The nanobody in this study covers a patch of a bacterial HicA-family addiction module toxin formed by two helices, a little strand and the adjoining loops, including the tail of the chain. The surface mixes exposed hydrophobic side chains with acidic and basic ones.

Target sequence: MGRKLRGISGQEAIEAFKKFGYSQRKGKGSHVNLVKPGSNRLTIPLHTELSVGLLANEIKKAGLTVEEFQELLGR

Starting nanobody: QVQLVESGGGSVQPGESLRLSCQASGRNSSFNSTAWYRQAPGKQRELVARIFSSGRTIYGDSAWGRFTISRDNTRNTVYLQMTSLNVEDTAVYYCNGLRRSRRDPLEAEDYWGRGTQVTVSS

Folding the sequences together gives this model.
Amino acid sequence: MGRKLRGISGQEAIEAFKKFGYSQRKGKGSHVNLVKPGSNRLTIPLHTELSVGLLANEIKKAGLTVEEFQELLGR
Amino acid sequence: QVQLVESGGGSVQPGESLRLSCQASGRNSSFNSTAWYRQAPGKQRELVARIFSSGRTIYGDSAWGRFTISRDNTRNTVYLQMTSLNVEDTAVYYCNGLRRSRRDPLEAEDYWGRGTQVTVSS
Repeated sequence: MGRKLRGISGQEAIEAFKKFGYSQRKGKGSHVNLVKPGSNRLTIPLHTELSVGLLANEIKKAGLTVEEFQELLGR
Repeated sequence: QVQLVESGGGSVQPGESLRLSCQASGRNSSFNSTAWYRQAPGKQRELVARIFSSGRTIYGDSAWGRFTISRDNTRNTVYLQMTSLNVEDTAVYYCNGLRRSRRDPLEAEDYWGRGTQVTVSS
């Protein structure tokens, strides 16, 4: 888990979640909200590298496995 | 060298069904994930359906309950079965394939077909 989620930027994660059907909405400050009907709302900071724990939690909230998330990233 | 070719588009009346096909050809034409997107005139391209390597499927809001994505690995073909079509489904439908790059396994190769037109009573 940790190794597979290291080195991922906020923007890369947002693009992957959009390939899962999320839509981007304005968030506060340097954060982006992602929404998908019937799914949990996600909040992604626009960092150059996301915390592995934060990203793992957002993946779980979305109902994705890490393996599926990696497929959407192409990793 | 990998090509995606969509087919099955056409003109139909509201309430009718269509089945779209996306055939992958070329060397190493297996994809981690294949998806259907659509774009209506004046609108942004939107996800319709995606199938993961595991066979799990997901659907965009506009397709929920009416469309089914499926895969035939023996023919390298992914299908979109569309039922209960309405005029809002009029769009160009694009096949999209994602796979791991052979040169850089940390980079995706993102492939798009040319699109196939679906027109519902218009």

Residues are numbered sequentially along each chain, not by an antibody scheme. All structures here are modelled, and every effect on binding is a computed judgment of the interface rather than a measurement.

At the start, the nanobody's CDR2 lies across the target's Lys19, Phe20, Glu68, Glu71 and Leu72, while CDR3 reaches Leu72, Gly74 and Arg75. Each mutant is built on, and compared with, the best design so far, called the template.

The first mutant changes leucine 98 to glutamate in CDR3, and the calculation strongly disfavors it. Leu98 rests against the target's Leu72, whereas the mutant has no reliable binding pose. A carboxylate is costly to strip of water and probably makes a poor partner for that hydrocarbon surface.

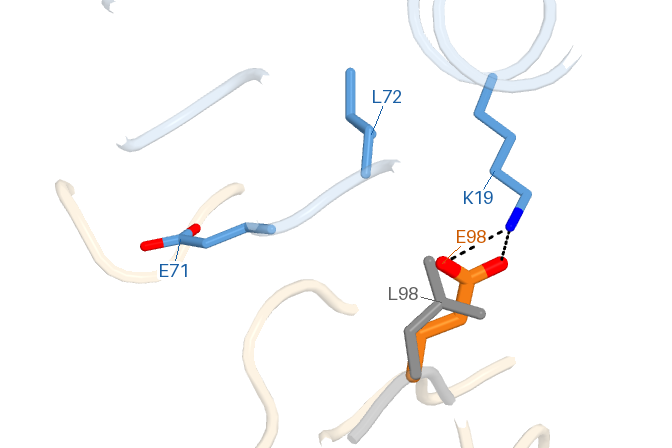
Leucine 98 to glutamate near Lys19, Glu71 and Leu72, with the old side chain gray, the new one orange and target residues blue. Only one of the repeated predictions is pictured each time, with dashes for its possible hydrogen bonds; the text goes by what most predictions agree on, which may be fewer bonds.

Serine 101 to asparagine and leucine 106 to glycine, both in CDR3, have a positive predicted effect. Neither new residue holds a steady contact, and Leu106 only grazed the target's Arg75. Elsewhere, the nanobody's Arg50 settles against the target's Lys19, while its Arg100 loses a hydrogen bond to the Arg75 backbone and its Ala108 leaves Gly74. These shifts do not clearly explain the gain. Both substitutions enter the template.

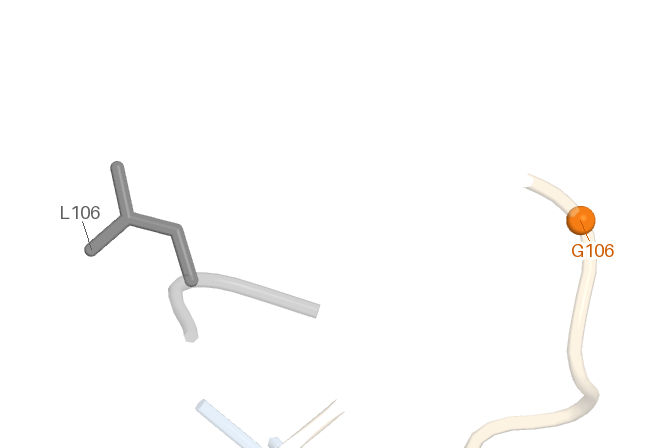
Leucine 106 to glycine, with the old binder laid onto the new pose and no target residue close enough to draw.

On this new background, leucine 98 to glutamate is strongly disfavored again. The leucine now contacts the target's Lys19 as well as Leu72, yet glutamate yields no dependable pose. A nearby lysine apparently cannot compensate for the lost nonpolar packing.

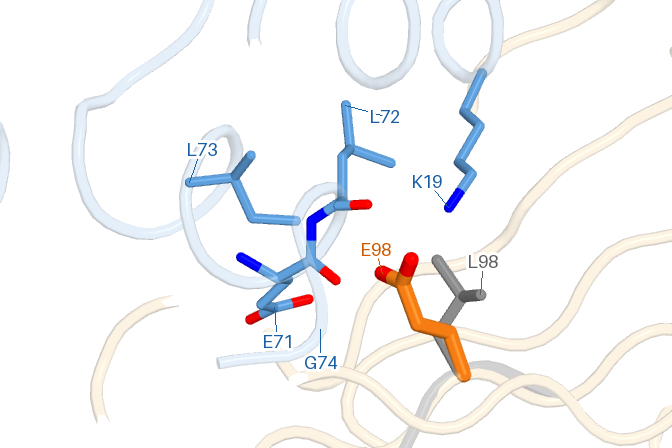
Leucine 98 to glutamate, overlaid on the earlier pose beside target Lys19 and Leu72.

Leucine 98 to tryptophan with arginine 99 to phenylalanine gives a negative predicted effect. Trp98 contacts the target's Lys19 and Gly74 but misses Leu72. Phe99 gives up the arginine's faint touch on Gly74, although the nanobody's Ala108 returns there. The broad indole may fit Leu72 less well than leucine does, but the two substitutions cannot be separated.

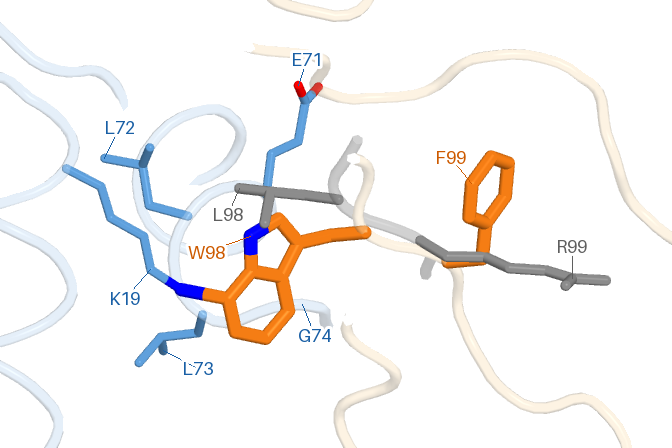
Leucine 98 to tryptophan and arginine 99 to phenylalanine, near target Lys19, Leu72 and Gly74.

When leucine 98 to tryptophan is paired with arginine 100 to tyrosine, the predicted effect is strongly negative. The original residues lie against the target's Lys19 and Leu72, and against Arg75, respectively; the mutant cannot be placed with confidence. Arg75 ends the target chain, so losing a positive charge near its terminal carboxylate could contribute.

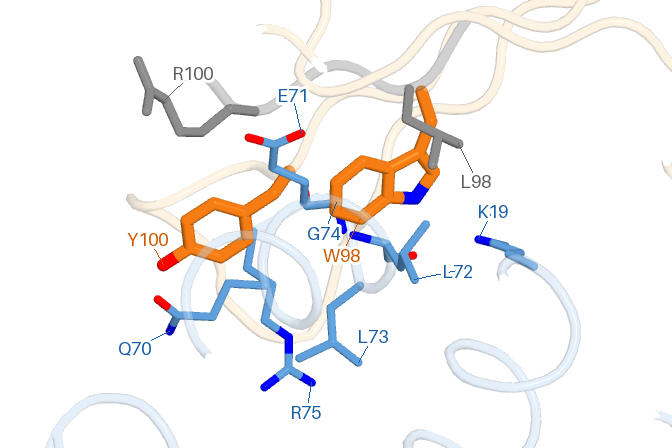
Leucine 98 to tryptophan and arginine 100 to tyrosine, overlaid on the earlier pose near target Lys19, Leu72 and Arg75.

In CDR2, phenylalanine 52 to isoleucine is disfavored. The ring spans the target's Phe20, Glu68 and Leu72, but isoleucine retains only Glu68, and the nanobody's Arg50 also leaves Leu72. Isoleucine is similarly hydrophobic, so shape may be the issue: it branches right next to the backbone.

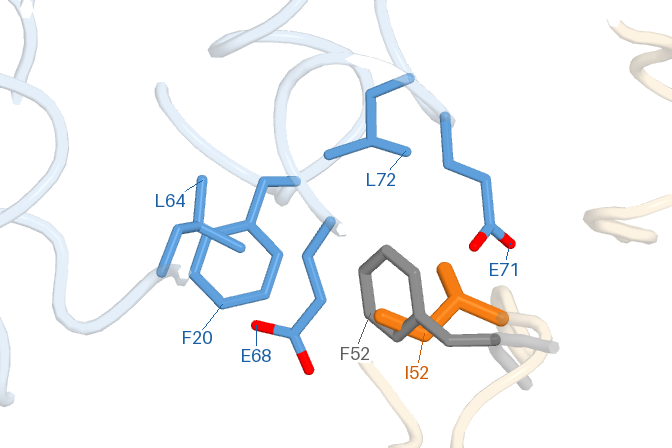
Phenylalanine 52 to isoleucine among target Phe20, Glu68 and Leu72.

The calculation is indifferent to asparagine 101 to serine combined with glutamate 107 to serine. Neither original residue has a steady partner, and the serines merely brush the target around Leu73 and Gly74, as suits positions on the rim of an interface. The template stays unchanged.

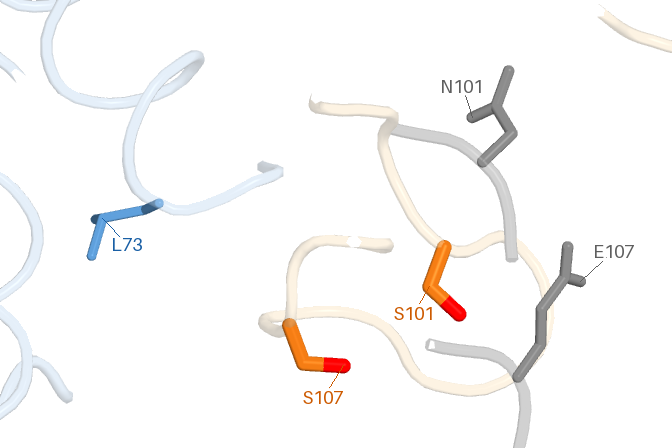
Glutamate 107 to serine and asparagine 101 to serine near target Leu73, with the old binder laid onto the new pose.

Arginine 50 to serine with phenylalanine 52 to methionine is disfavored. Arg50 hydrogen-bonds to the backbone of the target's Lys19 and lies against Lys19 and Leu72; the short serine hardly reaches Lys19. Met52 keeps Glu68 and Leu72 and adds Glu71, but loses Phe20. Either substitution could carry the cost.

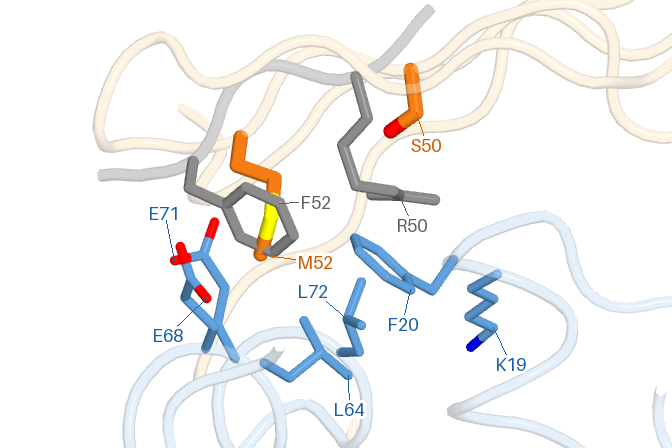
Phenylalanine 52 to methionine and arginine 50 to serine, near target Lys19, Phe20, Glu68 and Leu72.

For phenylalanine 52 to alanine, the predicted effect is strongly negative, and no convincing pose remains. A methyl group presumably cannot fill the space between the target's Phe20, Glu68 and Leu72.

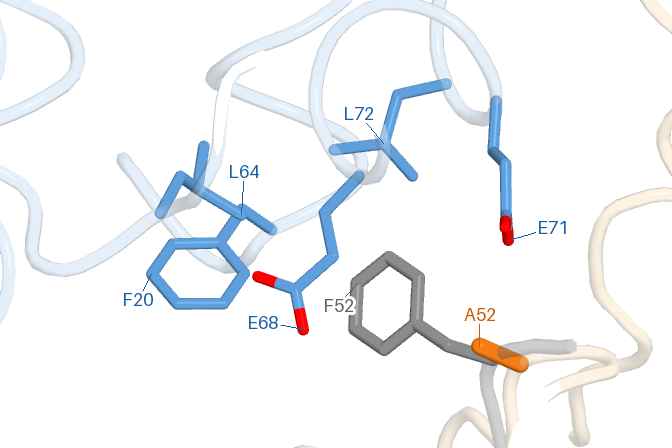
Phenylalanine 52 to alanine, overlaid on the earlier pose near target Phe20, Glu68 and Leu72.

Phenylalanine 52 to leucine with glutamate 107 to arginine is favored by the calculation. Leu52 sits against the target's Glu68 and Glu71, giving up Phe20 and Leu72, and Arg107 just skims Leu73. The nanobody's Arg56 also stops packing against Glu68. The contacts do not account for the improvement, and neither substitution can claim it alone. Both are carried forward.

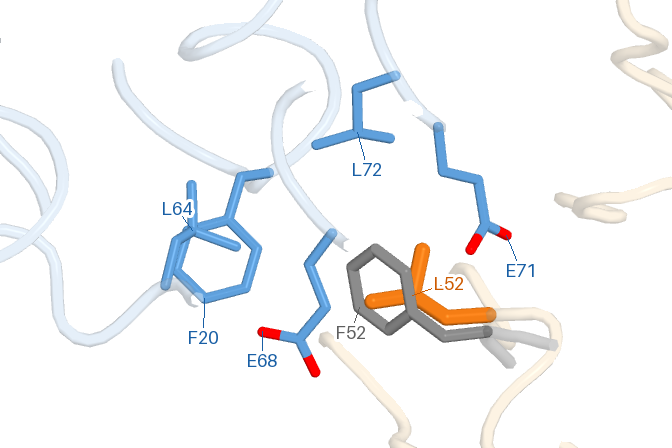
Phenylalanine 52 to leucine beside target Phe20, Glu68, Glu71 and Leu72.

Serine 54 to isoleucine with isoleucine 58 to lysine, both in CDR2, is strongly disfavored. Ser54 lies at the edge of the target's Glu68 and Ile58 against Phe20, but the mutant has no trustworthy pose. It brings a hydrophobic group toward an acid and a charge toward an aromatic ring, either of which may be a mismatch.

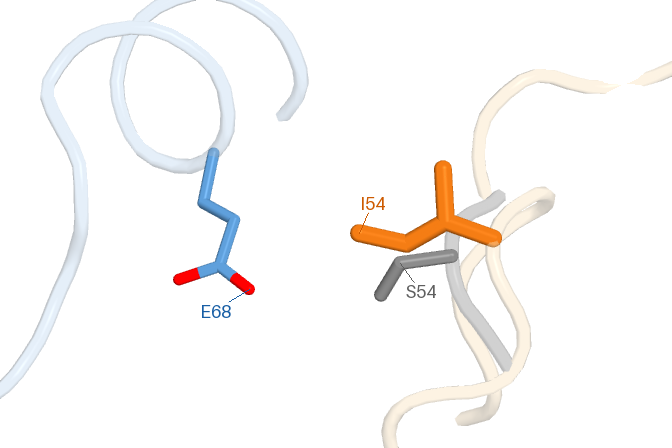
Serine 54 to isoleucine, overlaid on the earlier pose beside target Glu68.

Arginine 50 to threonine with serine 54 to threonine has a strongly negative predicted effect, leaving the pose uncertain. Threonine is probably too short to reproduce the arginine's bond to the target's Lys19 backbone, and the added methyl near Glu68 may also matter.

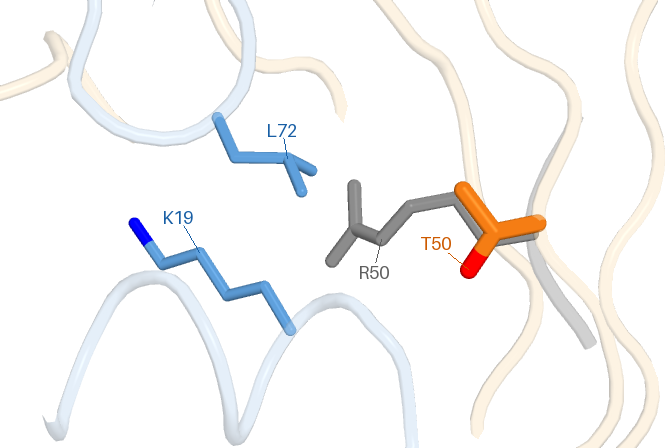
Arginine 50 to threonine near target Lys19 and Leu72.

The calculation strongly disfavors leucine 52 to glutamate with proline 105 to serine, and finds no reliable pose. Leu52 sits against the target's Glu68 and Glu71, where another carboxylate would likely be repelled. Pro105 only brushes Gly74 and Arg75, though replacing it could loosen CDR3.

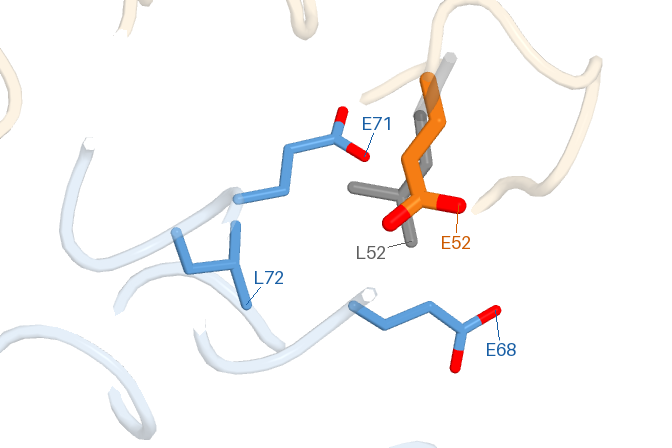
Leucine 52 to glutamate, overlaid on the earlier pose near target Glu68, Glu71 and Leu72.

Asparagine 32 to lysine in CDR1, together with arginine 56 to glutamate, is strongly disfavored, with no settled pose. Asn32 contacts the target's Glu71. Arg56 lies on Phe20, hydrogen-bonds to the Gly63 backbone and forms a salt bridge with Glu68. Reversing its charge plausibly turns attraction into repulsion, although the lysine's part is unknown.

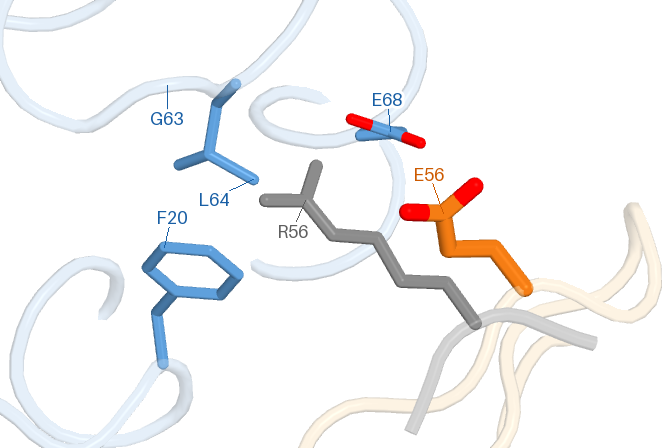
Arginine 56 to glutamate near target Phe20, Gly63 and Glu68.

With serine 53 to glycine and asparagine 101 to glycine, the predicted effect is negative. Ser53 hydrogen-bonds to the target's Glu71 through both backbone and side chain; glycine keeps only the backbone bond. Position 101 grazes Gly74 either way. The missing hydroxyl or the extra flexibility of the glycines might be responsible.

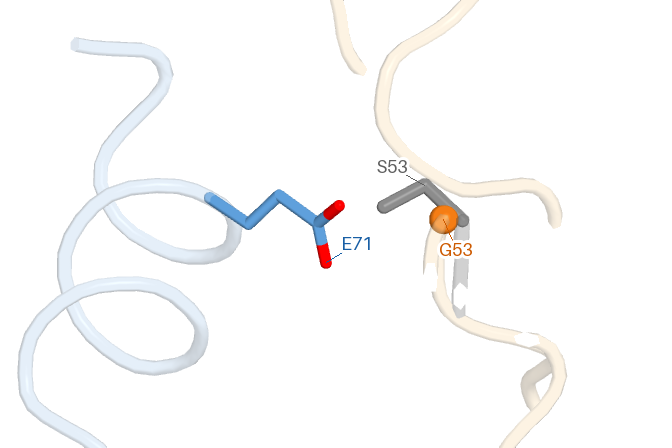
Serine 53 to glycine beside target Glu71.

Isoleucine 58 to glycine is strongly favored. Glycine scarcely touches the target's Phe20, where isoleucine rested, but the nanobody's framework Leu47 now meets that ring, and its Leu52 reaches both Phe20 and Leu72. Its Leu98 loses contact with Lys19. Removing the side chain seems to let the hydrophobic surfaces sit closer together, and Gly58 joins the template.

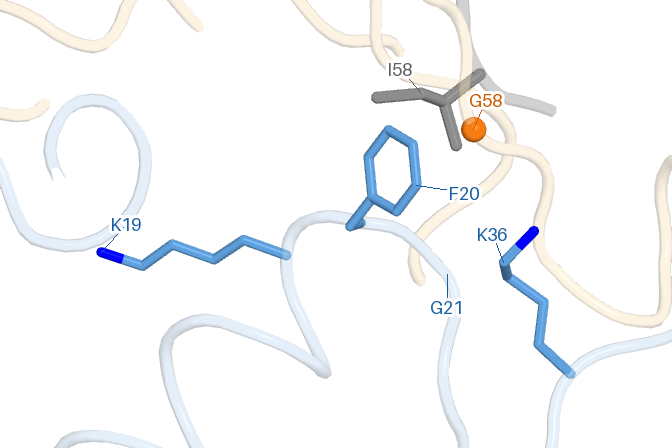
Isoleucine 58 to glycine near target Lys19, Phe20, Gly21 and Lys36.

Serine 53 to histidine has an essentially neutral predicted effect. The backbone bond to the target's Glu71 survives, while the side-chain bond disappears and the nanobody's Arg100 leaves Gly74. The hydroxyl therefore looks dispensable here, at least when histidine takes its place. The template keeps serine.

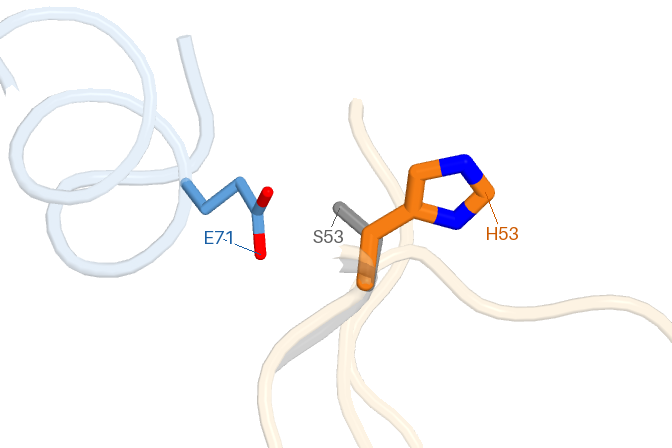
Serine 53 to histidine beside target Glu71.

Leucine 52 to tyrosine with alanine 108 to methionine is disfavored. Tyr52 keeps the target's Phe20 and Glu68, adds Leu64 and hydrogen-bonds to the Glu68 backbone, but leaves Glu71 and Leu72. Met108 presses on Glu71 and Gly74, where alanine made only glancing contact with the target. The nanobody's Asn32 gains a bond to Glu71, while its Ser53 loses both of its own. The added bulk may displace CDR2, offsetting the new contacts.

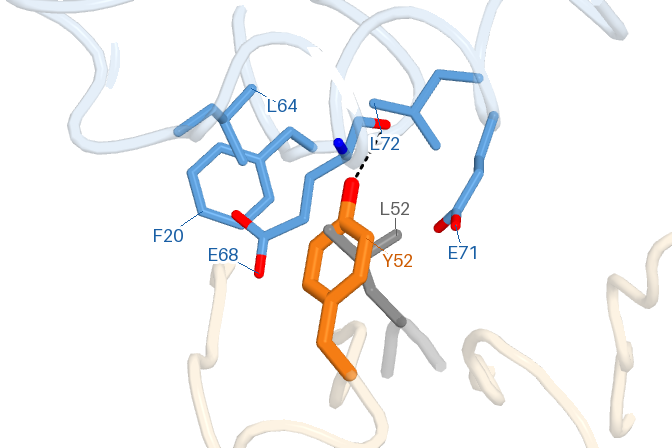
Leucine 52 to tyrosine among target Phe20, Leu64, Glu68, Glu71 and Leu72.

The best design overall carries phenylalanine 52 to leucine, isoleucine 58 to glycine, serine 101 to asparagine, leucine 106 to glycine and glutamate 107 to arginine. The calculation strongly favors it over the starting nanobody and models its interface with confidence.

Final nanobody: QVQLVESGGGSVQPGESLRLSCQASGRNSSFNSTAWYRQAPGKQRELVARILSSGRTGYGDSAWGRFTISRDNTRNTVYLQMTSLNVEDTAVYYCNGLRRNRRDPGRAEDYWGRGTQVTVSS

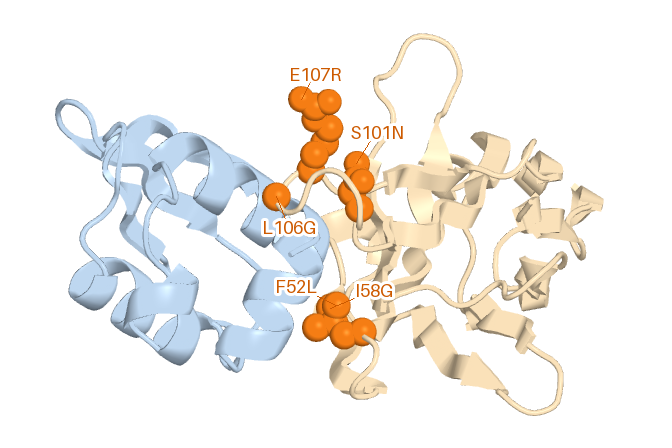
The whole final complex, with the target pale blue, the binder pale orange and side chains that differ from the start as orange spheres.

Against this target, the predictions favor a hydrophobic center ringed by polar contacts. The nanobody's Leu47, Leu52 and Leu98 cover the target's Phe20 and Leu72, with glycine at 58 apparently leaving them room. Around them, Arg50 reaches the target's Lys19 backbone, Arg56 and Ser54 engage Glu68, and the backbone of residue 53 bonds to Glu71. At the edges, Arg100 meets the target's Gly74 and Arg75, framework Asp61 pairs with Arg25, and Trp64 lies on Pro37 and Gly38.

The calculations argue against glutamate at the nanobody's position 98 and against alanine or isoleucine at 52. With less certainty, because these come from paired substitutions, they also discourage acids at 52 or 56, short residues at 50, and tryptophan at 98 or tyrosine at 52. They favor a snug fit over bulk, even where that means removing a side chain that touches the target.